Tuning a minibinder against a DUF4261 domain-containing protein

The binder covers a long stretch of its target, a DUF4261 domain-containing protein from Eubacteriales. This surface comprises a largely hydrophobic patch among helices, an exposed strand edge beside it, and a second strand flanked by aromatic and acidic residues. The 89-residue minibinder meets the first with helices and the others with an extended tail. All structures and outcomes here are computed predictions, and experiments might show otherwise.

Target sequence: MKDIVTEIGFVIDWLSHPAELGCKPNKIQFTKRFTTEDGIECMIFKYKKNILSPWLLAISSDAGIFSEQQKYVQQTEVVDATKLIEFLKQYWINQANDKNDREERAKSAGTFVGFALLKEPLWDSTKFEKDYTTEWGENLIGNPEESVSAKVYSFPEFGEKTLLAISLVESPVTEDEIEYSAQSNYMWSEAAKVTKSHKAHLIISVLGADDAKVGARLYAKVITTICHDSNTLGLYHNQVVLQPSFIIDASKLMKKNMFPLLSLVWFALRRTEKGLSAYTVGLTALGKDEIEILDTNEAPSVLRDFLFNIVSYIVEEDVVLHAGETIGVDNKQRLKIDKSEGVNVKVESLKIVYV

Starting binder sequence: MKEFIEEIFSASDAKSLEKVLKRLEEAMKNFDSDDVDNGYPLAYFEFLKLIAKKLLEKMLGKPKKFRHGSDGSDDYDDDERARRRRRKR

Predicted structure:
């Protein structure tokens, strides 16, 4: 139980020297104690920053102490204080949920897997190592744990458990899977035709990166180097078969110290009788939820560019979006965010309600 | 297509890159978006444009573009409001 005299003194002290206020207020007064309908005790305070300032509202309750730059109004002080209590309770709930969500995403982040579709069942790991070093200026460190079927490399600077594994499989990937994923590439009309003739594939895995962005850059460097080889017909990941030149071009951003988002996340488009949808494949490897924008009347390039810009914001600013929030360009656009079972992806996803 | 990507990454400053972007946008005007045969090349030009815009943002510095928050105006990326709270134990 909080002693009311001690609590009043504590709140006054906090208001007098809070880092966010930057100065000692001119006056602080306790006004009223009340109990909400659900039994929460609250103390109301008013304060002035200086002689000419209006009185401002502050509260202390079991949910915490909150100072808002809201004007103090005696006639509505209890209603106003109750709204601040509700806001503060919701704020702490959101902070707790954000921490839990971040911890869950960290468990799944940092693993990247892709398949290089090969014209011939040949892969020269010595050539790959040389080409990688030439392109990125970094040496690959062999790992003694490699098996007959996989060449393994260690990256102790990215984490003790960070590994790159590359395995040659001397058979094609399942035809139905490749055909569907190649037809999904709206930038490469010949994708299915070109990759239908592949005879083998590399399985490329980056595992155990402590930082998902570091693992992503490593993976992007590896697939880029592999895509330079004329034996590579396409790169299959994220439910799409990508042209080797697309991977190379998208990854050139890394040579400018920029994150190669377009080589790591597929921005898919799907038209149905309900409209045009855009969605992401590959954000979960970066520790983010997949995003869908469903059934719009928008033009394809406009919708894809909008989604790309949202994803750029999320990844570059390390943002976690939550259901019930809004997102938009500047203060005027506020699109609602929901979370629900994926429509175009096999997991729960964020839905941005596009109007 | 290869010429544009090389020009984009060879541009030494924002002004040069803006010129490349304008030429890219002019080239895109040769495609009717309703023509099915034009869909693939237009989508690839849009990809090149995205790359050019990201590089331009780096050259010019990144303006604040998106905001997110809880519903209502009070939780948007406005620092004045959110800093005046203290958790109780």

Each step mutates the parent sequence, meaning the best binder so far. The first mutation is K88R, in the loop at the tail's tip, and it is predicted to bind about as well as the parent. The lysine forms a salt bridge with target E7 and a hydrogen bond with S60, whereas arginine only grazes A63 and W92. Those polar contacts seem dispensable, perhaps because water competes for them. K88 stays.

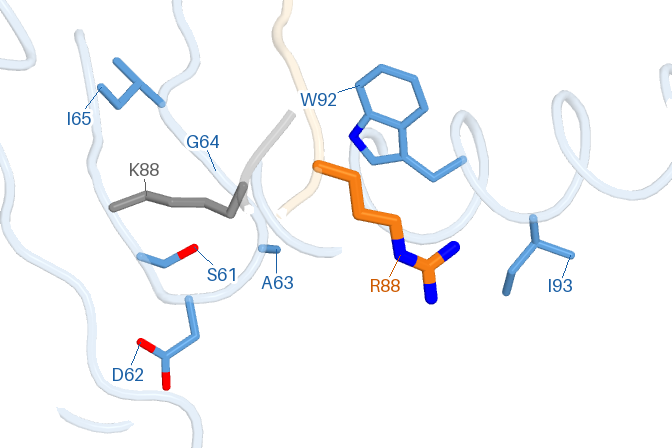
K88R near target D62, A63 and W92, with the old side chain gray, the new one orange and target residues blue. The close-ups each come from a single predicted structure, whose polar contacts are dashed; the text counts only contacts that most of the models share.

Next comes F66M/R86F, and the binder is predicted to outperform the parent sequence. In the loop before the binder's first strand, methionine gives up target F306 but keeps the other neighbors, including I310, Y313 and I327. In the second strand, R86 lies against target F10 and W14, while F86 settles among target F66, L88, Y91 and W92, a natural setting for an aromatic ring. The pose also shifts, and neither mutation can be credited alone. Both are carried forward.

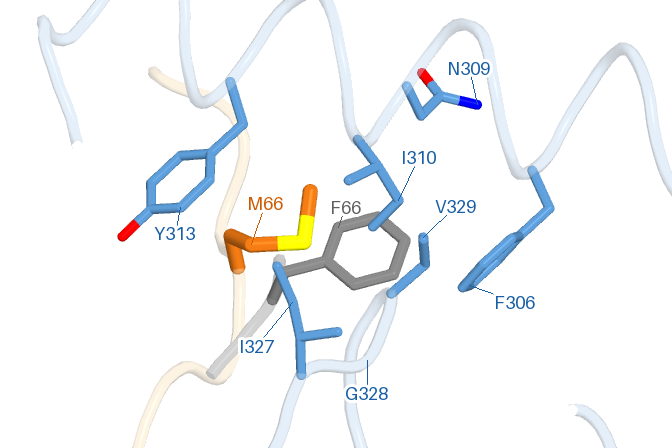
F66M among target F306, I310, Y313 and I327.

The I5L/R85K variant probably binds less strongly, according to the prediction. In the first helix, leucine retains target D249 but loses K252. In the second strand, lysine only brushes target W14 and E20, much as arginine does. These small differences do not clearly explain the decline, and the pair is dropped.

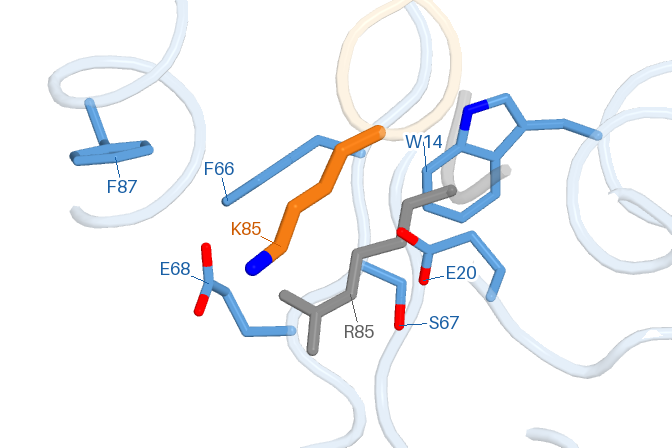
R85K beside target W14, E20 and F66.

Against the parent sequence, R85V is predicted to bind worse. Valine trades arginine's glancing contacts for packing against target L88 and W92, but binder F86 loses touch with target F66. The new contact may come at the expense of a neighbor that already uses this patch. R85 is retained.

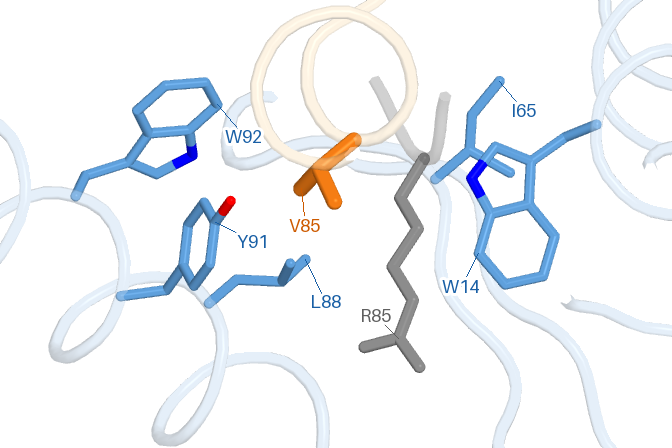
R85V near target L88, Y91 and W92, with the old binder laid onto the new pose.

With I51M/R81D, the modelled binder outperforms its parent. In the third helix, methionine preserves isoleucine's contacts with target L253 and L262 and also reaches A250, as a longer, flexible side chain can. In the loop before the second strand, R81 has no stable partner in the parent, and aspartate merely skims target Q69. Fuller hydrophobic packing is a plausible cause, though the charge reversal may contribute. Both mutations join the parent sequence.

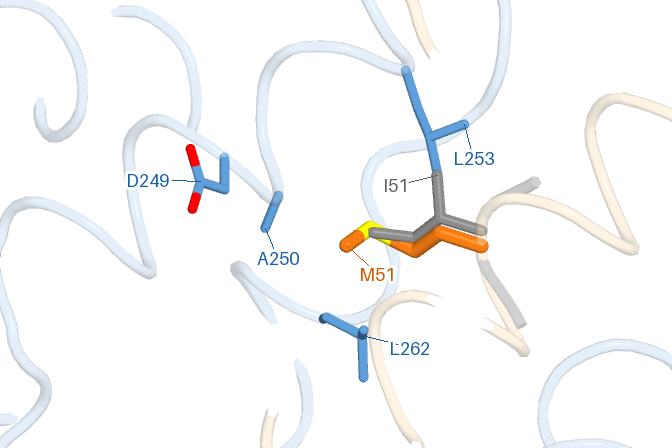
I51M against target A250, L253 and L262.

The A43E variant is expected to bind more strongly. Alanine at this third-helix position touches only target Y186, while glutamate extends to M187 as well. No salt bridge appears for it, so the benefit may come from packing by its methylene groups. Nearby, binder Y40 gains contact with target Q243 and a hydrogen bond to S245. E43 is carried forward.

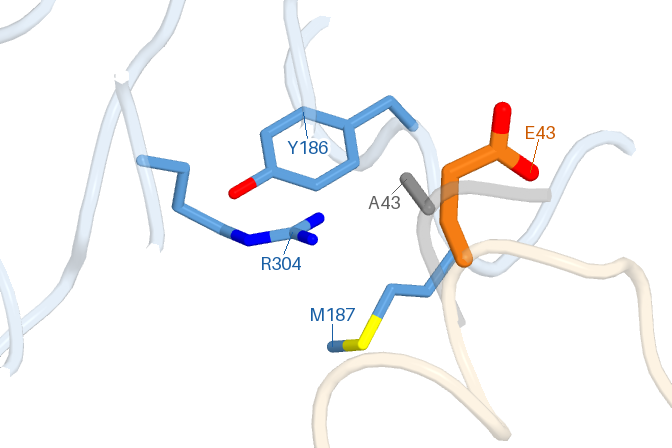
A43E with target Y186, M187 and R304.

Compared with this new parent, M66Q/R85H binds far worse in the prediction. Glutamine is close to methionine in size but polar, and it loses target I310, I327 and G328. In the parent, R85 now rests on target W14 and E20 and hydrogen bonds to the backbone of A19 and E20; the shorter histidine hardly reaches E20. Either loss could be costly, and neither mutation is kept.

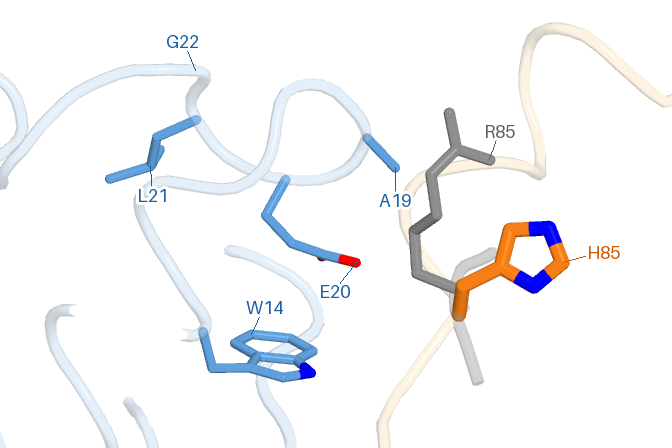
R85H near target W14, A19 and E20.

When H68L is assessed, the binder is predicted to underperform the parent sequence. This first-strand histidine hydrogen bonds to target Y313 and E325 and lies against L321. Leucine keeps only a contact with E325. The site appears to reward a ring that can both pack and form hydrogen bonds, so H68 stays.

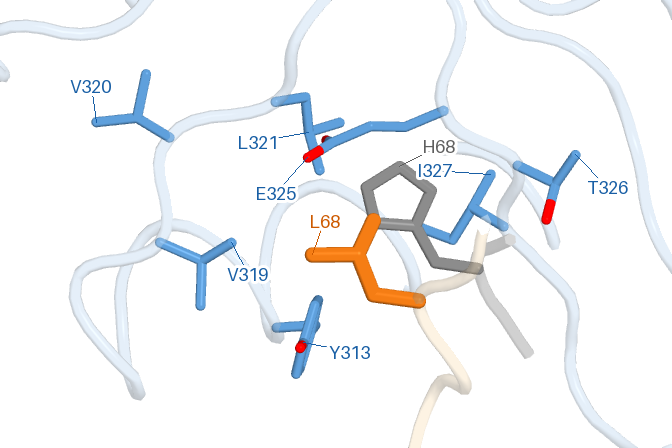
H68L beside target Y313, L321 and E325.

The L50D variant is computed to bind far less strongly. Leucine in the third helix sits against target D305 and F308. Aspartate still touches F308 and gains a salt bridge with target R304, but it also brings a negative charge close to D305. Repulsion and the cost of stripping water from a carboxylate probably outweigh the new ion pair. The parent is unchanged.

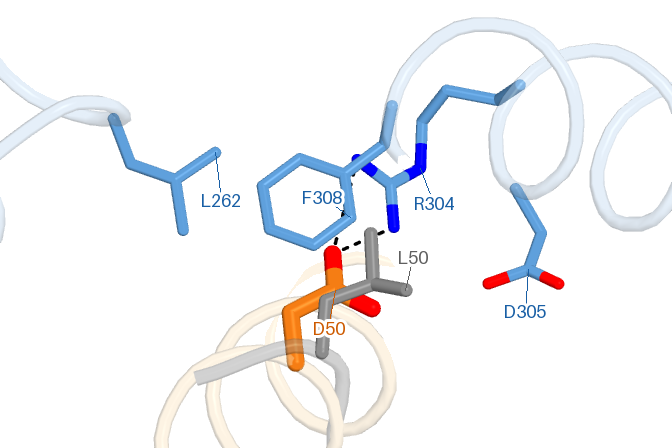
L50D among target R304, D305 and F308.

Relative to the parent sequence, E57R/R67Y is predicted to bind worse. Position 57, in the third helix, has no lasting target contact with either side chain. In the first strand, tyrosine preserves the backbone hydrogen bond to target G328, adds contact with V329 and removes a positive charge near R334. These local changes look harmless and do not explain the result. The pair is discarded.

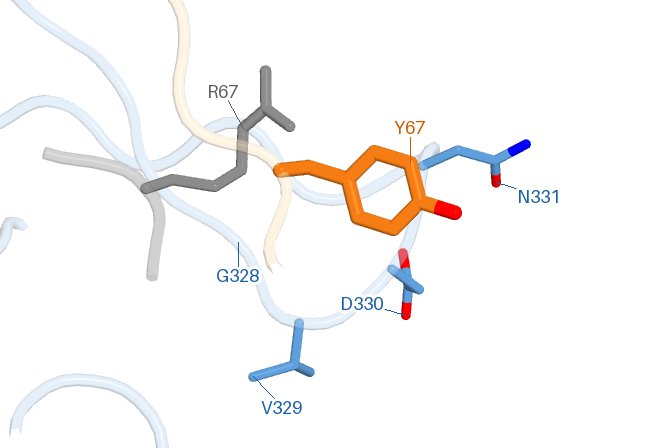
R67Y along target G328, V329, D330 and N331, with the old binder laid onto the new pose.

With K64A/R67Y, the modelled binder performs much like the parent sequence, which is retained. Loop position 64 has no regular partner before or after, and tyrosine again bonds through its backbone to target G328. This casts suspicion on E57R in the previous step, though it is not tested alone. Binder Y40 also loses target Q243 and S245 here, as in every step since A43E, so that loss by itself is unlikely to explain the declines.

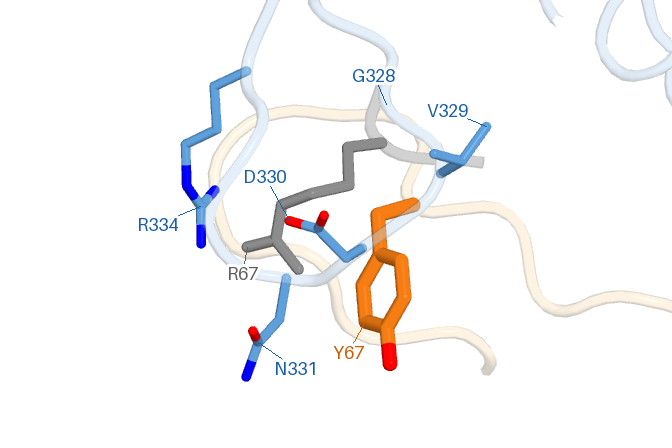
R67Y with target G328, V329, N331 and R334.

The K58H/H68L variant is expected to bind less strongly. In the third helix, histidine keeps lysine's contact with target M258 and its hydrogen bond to the K256 backbone, but loses the bond to N257. L68 again forfeits the hydrogen bonds to target Y313 and E325. Since H68L is unfavorable alone, the effect of K58H remains uncertain. Neither is adopted.

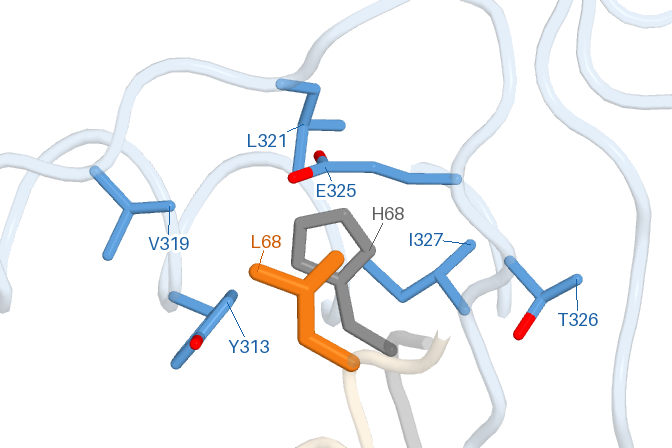
H68L near target Y313, L321 and E325, with the old binder laid onto the new pose.

Versus the parent sequence, F9V/A11P is predicted to bind far worse. In the first helix, the smaller valine touches target K252 and K256 but no longer reaches L253. In the following loop, where alanine only brushes target K256, the proline backbone accepts a hydrogen bond from it. Lost packing, valine's weak helix preference and proline's rigidity could each contribute. Both mutations are rejected.

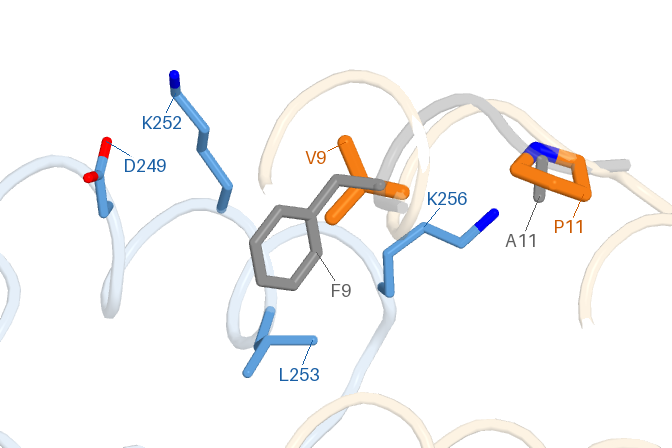
F9V and A11P beside target K252, L253 and K256.

The best design overall carries A43E/I51M/F66M/R81D/R86F. It is predicted to bind far better than the starting binder, and its interface is modelled with confidence.

Final binder sequence: MKEFIEEIFSASDAKSLEKVLKRLEEAMKNFDSDDVDNGYPLEYFEFLKLMAKKLLEKMLGKPKKMRHGSDGSDDYDDDEDARRRFRKR

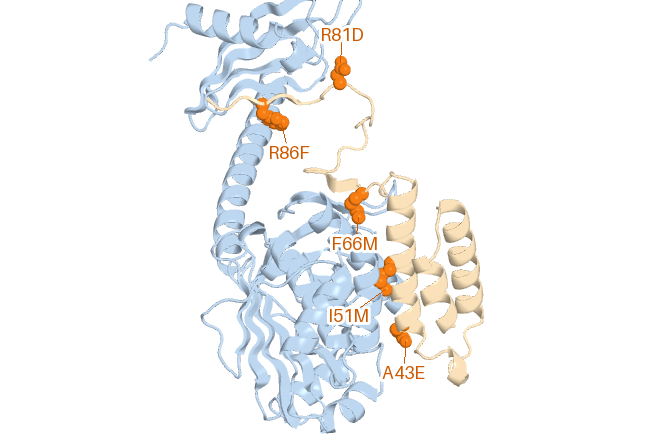
The final complex, with the target pale blue, the binder pale orange and side chains that differ from the start as orange spheres.

On the target's helical patch, the predictions favor substantial hydrophobic side chains, supplied by binder F9, F47, L50 and M51. Long polar side chains suit the rim, where binder E43 lies on target Y186 and M187, and binder E46 and K54 pair with target R304 and E316. At the strand edge, they favor a nonpolar residue such as methionine at binder position 66 and a hydrogen-bonding histidine at 68, with positions 67 and 69 pairing through the backbone. At the aromatic patch, the favored binder combination is arginine at 85 and phenylalanine at 86.

The predictions argue most directly against aspartate at binder position 50, leucine at 68 and valine at 85. With less certainty, because these mutations come in pairs, they also discourage a polar residue at 66, a small one at 9, proline at 11 and arginine at 57.